# A nanobody against a bacterial four-helix bundle

The target was a bacterial four-helix bundle protein, possibly one domain of a longer chain.

Target sequence: MKRQSDENNPVLTKSYDFALKIIEVYKILSDNKEYVLSKQVLRSGTSIGANVEEGIGGHTLRDFAAKFSIAYKEARESKYWLRLLRDSNYLKPEIANTRINDCEELIRLIGAILRTTKQKIADEEKKKNTKNTE

Starting nanobody: QVKLQESGGGLVQPGGSLRLSCASSVPISSFFSMGWYRQAPGKQRELVAGINFLGFTKYADSVKGRFTISRDDAKNTVFLQMNSLTTEDTAVYYCNARDASEDDGEQYWGQGTQVTVSS

In silico complex, binder last:
């Protein structure tokens, strides 16, 4: 399986690695006959990296912000599912807490990227409004 | 008016290295992304490497591990370090920039610089 570390994009690498770890969580849960919450965390946890890849591949600030906003929401949803799985005793706390920590790192990284991107969008809107009033 | 000027091309032996530069007439911080494309005779222009406003990079599979894109905002310049060159890298290399506008982002192109890899 091809790793994306060669692209020198930490958010790509970390979100891809997280997706692999979530697939492992899914397999553990499926082996223990949990088929409902496992699918929820699989979808949200693998969608983070998919949206990051789409955002980086895009051509506009608006598209970039839209894709990273989706990735951010999926990361927060994944954290929720992992907490449920831990607190319902479907996942051992050792496994769940490690995945929750990985997810929190992604939330912080994607959040920082979004703040910078939204500031740049706001700056471009300010330039447009200044031209219109002069 | 945005102008992009490539330099650094030339003739090099297989296994050699070249560094391309693309100087911008405007601050490169004003762009969403910049990148390098190449076109060999009879072929379509293809993306080689890109770098966006956050420094995120992307590369064509054929150049990964051999080429490195970088930017220097103080010099208004984007660079392409090309190592381990082969004859398949022979092409005209074009600098590209996309502005940060809210819509379909206007593209700007340089005039190109020839890279020739031969014995």
């Amino acid at each position: 399986m091809k790793r994306q570390s060669d692209e020198n994009n930490p958010v790509l690498t970390k979100s891809y690695d997280f997706a692999l770890k979530i697939i492992e969580v899914y397999k553990i849960l499926s082996d223990n006959k949990e088929y409902v919450l496992s699918k929820q965390v699989l979808r949200s946890g693998t969608s983070i990296g998919a949206n990051v890849e789409e955002g980086i591949g895009g051509h506009t600030l608006r598209d970039f912000a839209a894709k990273f906003s989706i990735a951010y929401k999926e990361a927060r949803e994944s954290k929720y599912w992992l907490r449920l799985l831990r607190d319902s005793n479907y996942l051992k706390p050792e496994i769940a807490n490690t995945r929750i920590n990985d997810c929190e790192e992604l939330i912080r990284l994607i959040g920082a990227i979004l703040r910078t991107t939204k500031q740049k969008i706001a700056d471009e809107e300010k330039k447009k409004n200044t031209k219109n009033t002069e | 008016q945005v102008k992009l000027q490539e330099s650094g091309g030339g003739l090099v032996q297989p296994g050699g290295s070249l560094r391309l530069s693309c100087a911008s007439s405007v601050p490169i911080s004003s762009f969403f992304s910049m990148g390098w494309y190449r076109q060999a005779p009879g072929k379509q222009r293809e993306l080689v490497a890109g770098i966006n406003f956050l420094g995120f990079t992307k590369y064509a599979d054929s150049v990964k591990g051999r080429f490195t894109i970088s930017r220097d905002d103080a010099k208004n310049t984007v660079f392409l370090q090309m190592n381990s060159l082969t004859t398949e890298d022979t092409a005209v290399y074009y600098c590209n920039a996309r502005d940060a506008s809210e819509d379909d982002g206007e593209q700007y192109w340089g005039q190109g610089t020839q890279v020739t890899v031969s014995s």

The site comprised the target's Gly58–Thr60 loop, the helical residues flanking it, and stretches near both ends of the chain. Numbering is sequential along each chain and follows no antibody scheme. All structures were predicted, and every outcome was computed from them rather than measured. Each mutant was made from, and compared with, the baseline, meaning the best design up to that point.

## The contacts along the C-terminal helix

The first mutant, p.Leu54Tyr/p.Glu102Ile, came out ahead in the prediction and became the baseline. In CDR2, Leu54 had rested against target Phe64 and Thr116, whereas tyrosine lay against Ile113 and Thr116. In CDR3, Glu102 had lacked a steady partner, but isoleucine lay among target Arg62, Ile121, Glu124 and Glu125, making a main-chain hydrogen bond with Arg62. Removing an acid near two target glutamates plausibly helped, although neither change was tested alone.

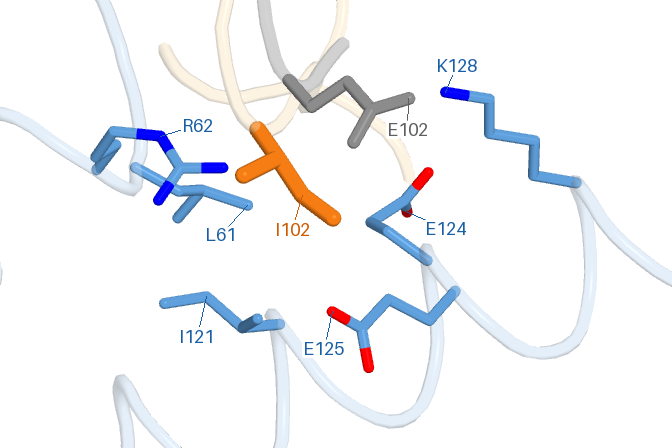
The p.Glu102Ile change, with the old side chain gray, the new one orange, and target residues including Arg62, Ile121, Glu124 and Glu125 blue. Dashes in these pictures mark polar contacts in a single prediction; the description keeps to bonds found in a majority of the models.

With p.Phe31Asn, in CDR1, computed binding went down. Phe31 had only grazed target Lys120, while asparagine hydrogen-bonded to Lys120 and Glu124 and touched Leu61. The pose shifted, however: binder Ser29 lost its backbone hydrogen bond to target Lys120, and binder Phe32 left target Gly58 and His59. Those losses may have outweighed the new bonds.

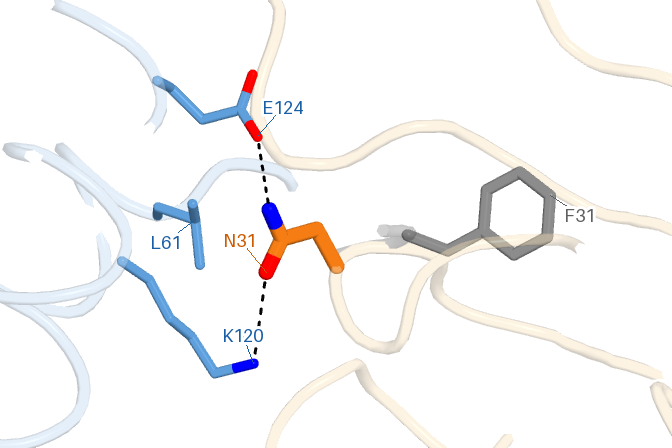
The p.Phe31Asn change beside target Leu61, Lys120 and Glu124.

## The surface around target Phe64

The modelled interface deteriorated sharply with p.Phe32Leu/p.Asp103Asn. Binder Phe32 had spanned target Gly58, His59, Thr60, Leu61 and Phe64, and leucine reached only the middle three. At binder position 103, a salt bridge to target Arg62 became a hydrogen bond, and neighbouring Ile102 stopped packing against that arginine. This mutant alone could not apportion the loss.

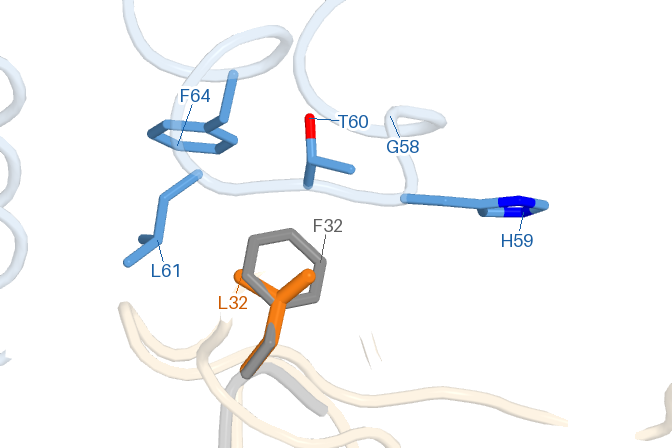
The p.Phe32Leu change with target Gly58 through Leu61 and Phe64.

Next, p.Phe56Asn fell far behind in the prediction. This CDR2 ring had occupied a largely hydrophobic patch formed by target Asn9, Val11, Ile56, Phe64, Phe68 and Ile113. With asparagine, the nanobody could not be placed reliably, probably because a small polar amide is a poor match for that surface.

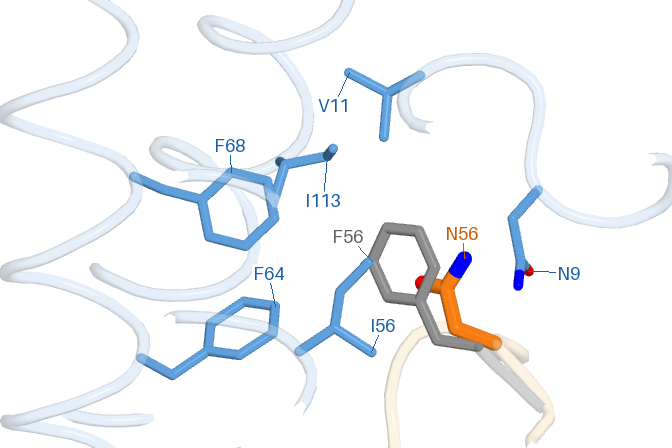
The p.Phe56Asn change, laid onto the earlier pose, among target Val11, Ile56, Phe64, Phe68 and Ile113.

For p.Phe56Tyr/p.Ser101Ala, computed binding dropped steeply. No dependable pose remained to inspect. Binder Ser101 had bonded to target Leu61 through its backbone, which alanine could in principle also do. That cast suspicion on the tyrosine hydroxyl entering the hydrophobic patch, but the two changes were not separated.

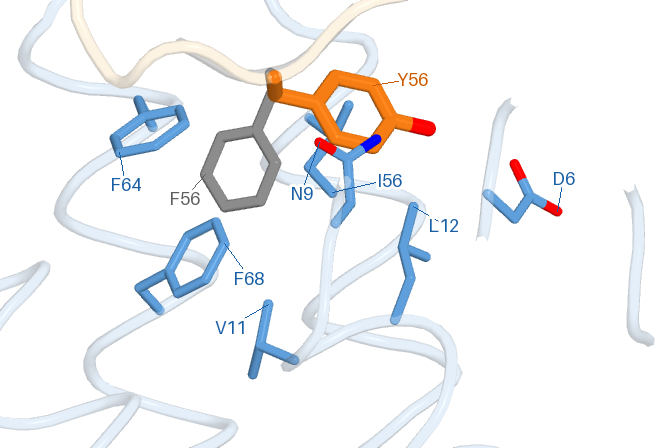
The p.Phe56Tyr change, superimposed on the earlier pose, near target Asn9, Val11, Leu12, Ile56, Phe64 and Phe68.

The p.Tyr54Gly mutant came out behind in the prediction. Glycine gave up the tyrosine's contacts with target Ile113 and Thr116, and elsewhere binder Phe32 lost touch with target Phe64. A substantial side chain here seemed to help seat the neighbouring loops as well as cover the helix.

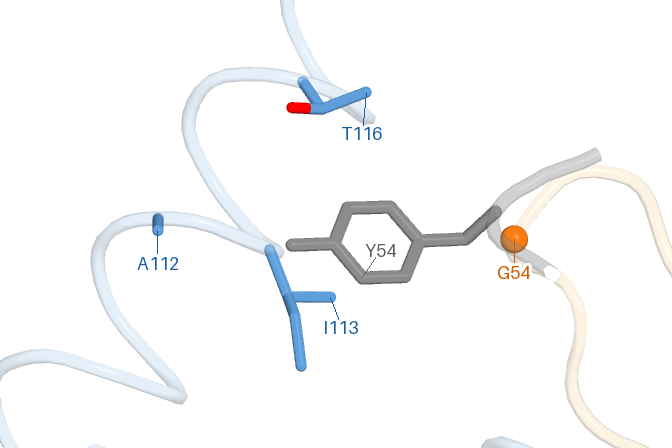
The p.Tyr54Gly change opposite target Ala112, Ile113 and Thr116.

## The edges of the site

Computed binding went up with p.Asp104Thr, and the change was carried forward. Both aspartate and threonine at this CDR3 position merely brushed target Thr60, so the contacts did not explain the gain.

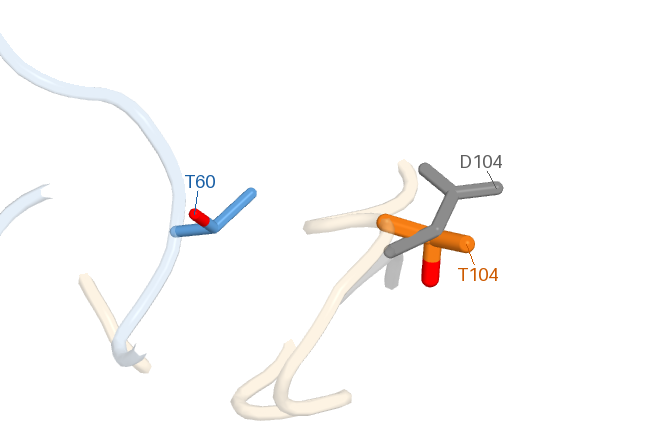
The p.Asp104Thr change next to target Thr60.

In p.Asn52Ala/p.Thr57Leu, the modelled interface deteriorated. Binder residue 52 was marginal in either form, skimming target Phe64 before and Ile56 afterwards. Leu57 kept threonine's contact with target Asn8 but lost the backbone hydrogen bond to Asn9. Farther away, binder Ser29 and Ala100 lost their respective contacts with target Lys120 and Glu124. The missing hydrogen bonds may have mattered, though neither change could be singled out.

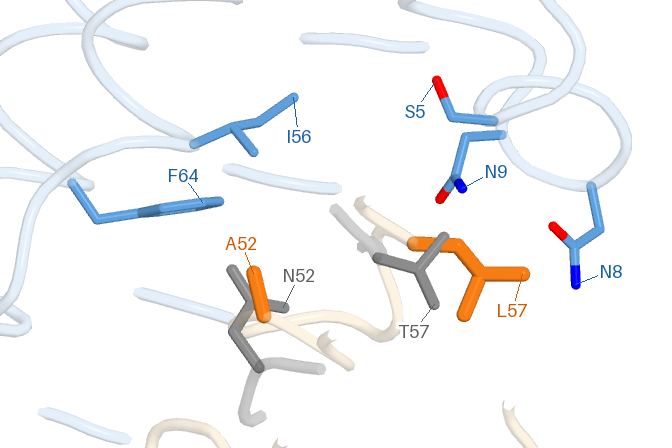
The p.Asn52Ala/p.Thr57Leu changes with target Ser5, Asn8, Asn9, Ile56 and Phe64.

## The target loop and nearby Arg62

The p.Asp103Ile change lowered computed binding. Isoleucine still lay against target Arg62, as aspartate had, but could not form the salt bridge. Charge pairing therefore appeared to contribute something that contact alone did not.

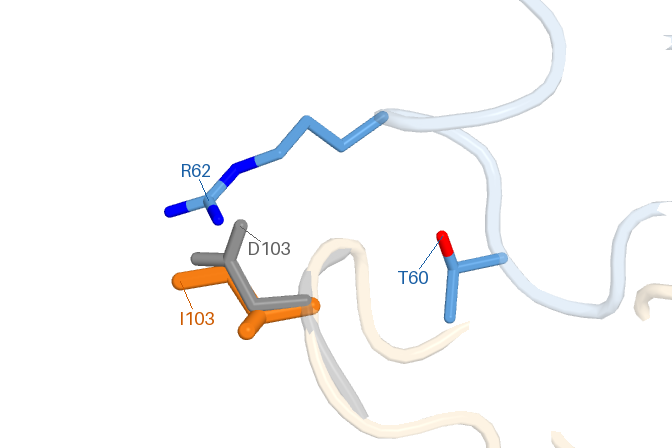
The p.Asp103Ile change beside target Thr60 and Arg62.

Also in CDR3, p.Arg98Asn finished far behind the baseline in the prediction. Arginine had leaned against target His59, whereas asparagine offered it only a hydrogen bond. The long side chain or its charge may have been important, although this local difference hardly accounted for so large a fall.

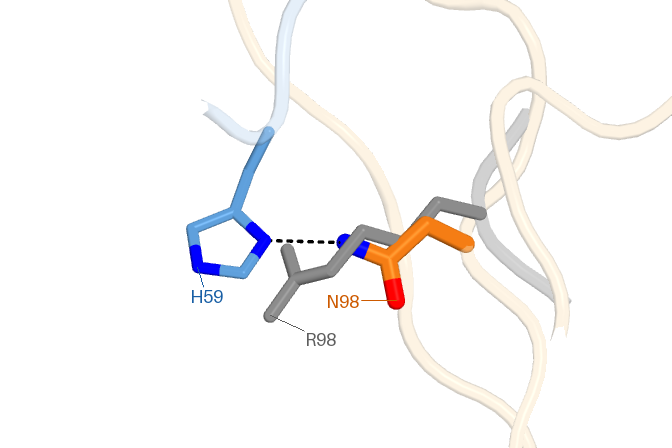
The p.Arg98Asn change with target His59.

Made on its own, p.Phe32Leu sent computed binding sharply down. Leucine again held target His59, Thr60 and Leu61 while losing Gly58 and Phe64. This change was thus sufficient for a large loss even with binder Asp103 retained, suggesting that the breadth of the ring mattered beyond simple hydrophobicity.

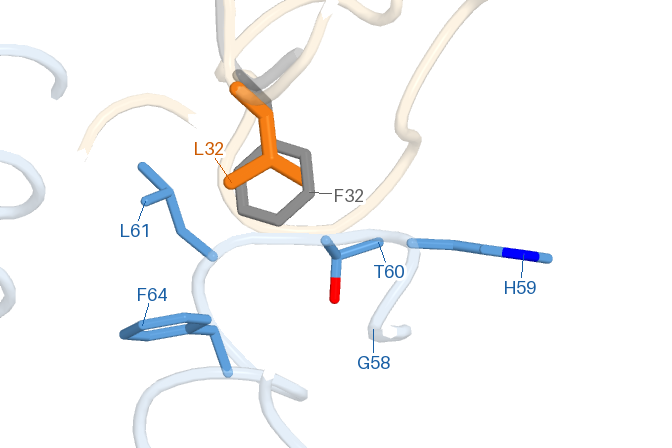
The p.Phe32Leu change against target Gly58, His59, Thr60, Leu61 and Phe64.

With p.Phe32Ser, the modelled interface deteriorated severely. No reliable pose emerged, presumably because serine was too small and polar to replace a ring stretching from the target loop to target Phe64.

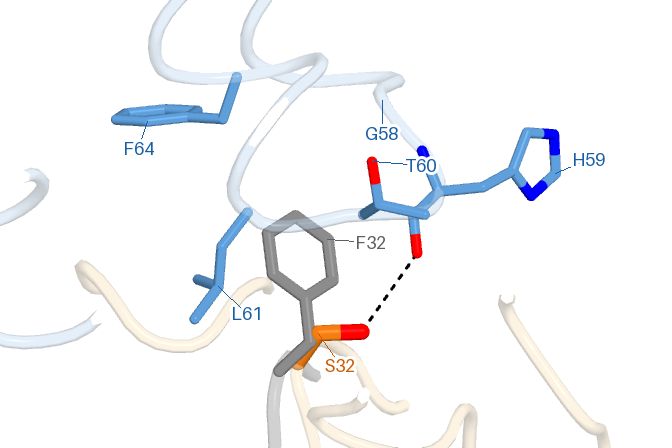
The p.Phe32Ser change with target residues Gly58 through Leu61 and Phe64.

## The hydrophobic patch and the adjoining loop

The modelled interface improved with p.Phe56Leu, which joined the baseline. Leucine kept the contacts with target Asn9, Ile56 and Phe64 and gave up those with Val11, Phe68 and Ile113. The position evidently did not require an aromatic ring. A compact hydrophobic group may have fitted more comfortably, but the contacts alone did not show why it did better.

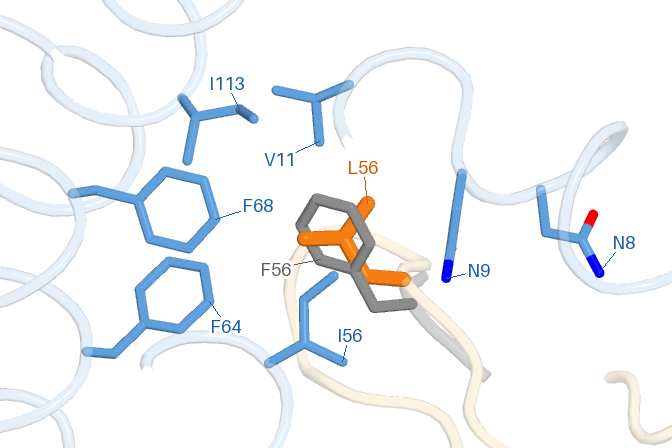
The p.Phe56Leu change among target Asn9, Val11, Ile56, Phe64, Phe68 and Ile113.

Repeated on this baseline, p.Phe32Ser again came out far behind in the prediction. Phe32 had still covered target Gly58 through Leu61 and Phe64, and with serine the placement was once more uncertain. Leucine at binder position 56 had not made that ring dispensable.

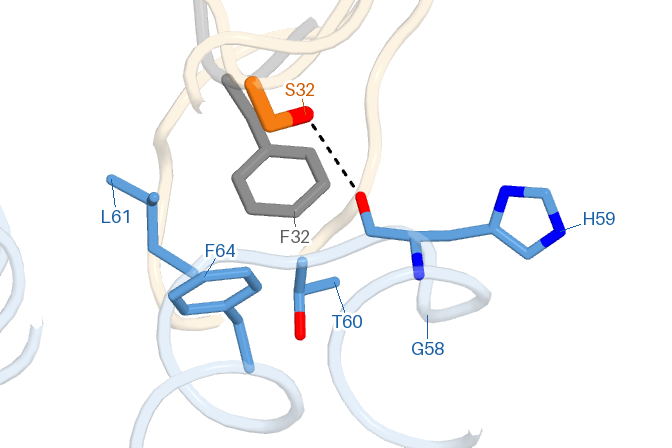
The p.Phe32Ser change near target Gly58, His59, Thr60, Leu61 and Phe64.

Computed binding fell a long way with p.Leu56Ser. Leucine had nestled against target Asn9, Ile56 and Phe64, whereas the serine mutant yielded no trustworthy pose. Together with the asparagine result, this suggested that the patch needed a nonpolar partner of some bulk.

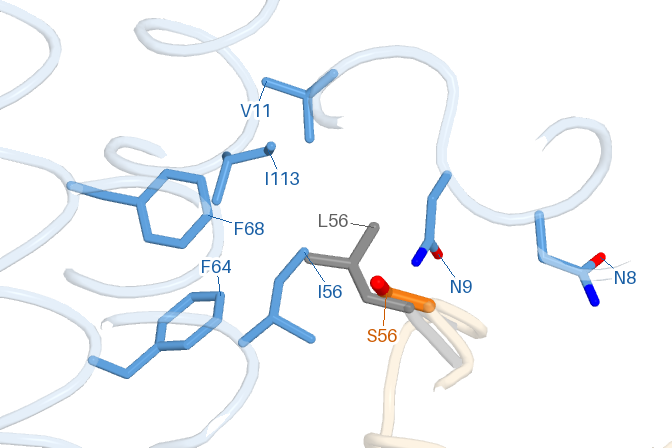
The p.Leu56Ser change, laid onto the earlier pose, with target residues including Asn9, Ile56 and Phe64.

The CDR3 mutant p.Gly105Arg trailed the baseline in the prediction. Glycine had scarcely reached target His59 and Thr60. Arginine made firmer contact with Thr60, and binder Lys58 picked up target Ile56 and Gly57. However, binder Phe32 lost target Gly58, and binder Asp103 lost its packing against target Arg62, so the added bulk may have disturbed more valuable contacts.

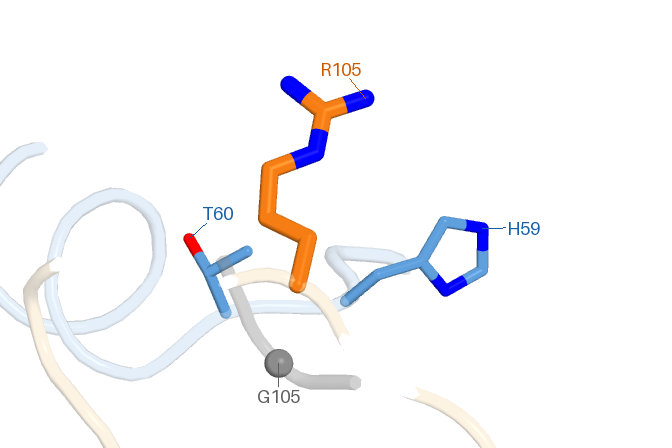
The p.Gly105Arg change beside target His59 and Thr60.

## The whole interface

The best design was p.Leu54Tyr/p.Phe56Leu/p.Glu102Ile/p.Asp104Thr. It came out far ahead of the starting nanobody in the prediction, with a confidently modelled interface.

Final sequence: QVKLQESGGGLVQPGGSLRLSCASSVPISSFFSMGWYRQAPGKQRELVAGINFYGLTKYADSVKGRFTISRDDAKNTVFLQMNSLTTEDTAVYYCNARDASIDTGEQYWGQGTQVTVSS

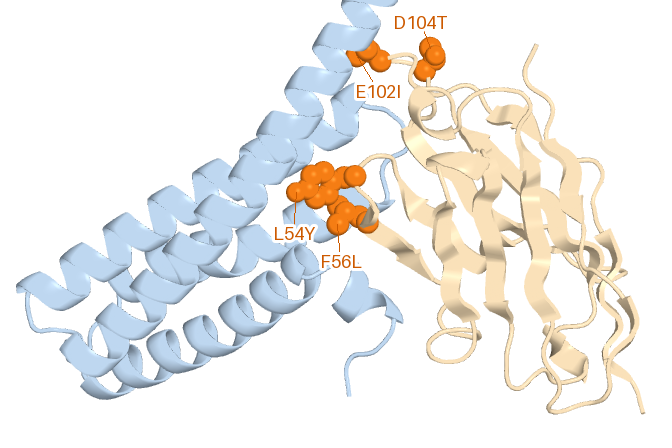
The final complex, with the target pale blue, the binder pale orange, and side chains that differ from the start as orange spheres.

The predictions favored a hydrophobic centre around target Phe64, built from binder Phe32, the unvaried Phe53, and Leu56. Position 32 did best with its aromatic ring across the target loop, while position 56 preferred leucine to phenylalanine. Around that centre, they favored Arg98 against target His59, an acid at 103 for target Arg62, and a large side chain at 54 against the C-terminal helix. Ile102 fitted between target Arg62 and that helix, though its own contribution was never isolated, and threonine was preferred to aspartate at 104.

The models argued against shrinking Phe32, Tyr54 or Arg98, placing small polar residues at 56, or neutralizing Asp103. They also disfavored Asn31 and Arg105, whose new contacts came with a loss of contact between binder Phe32 and the target loop.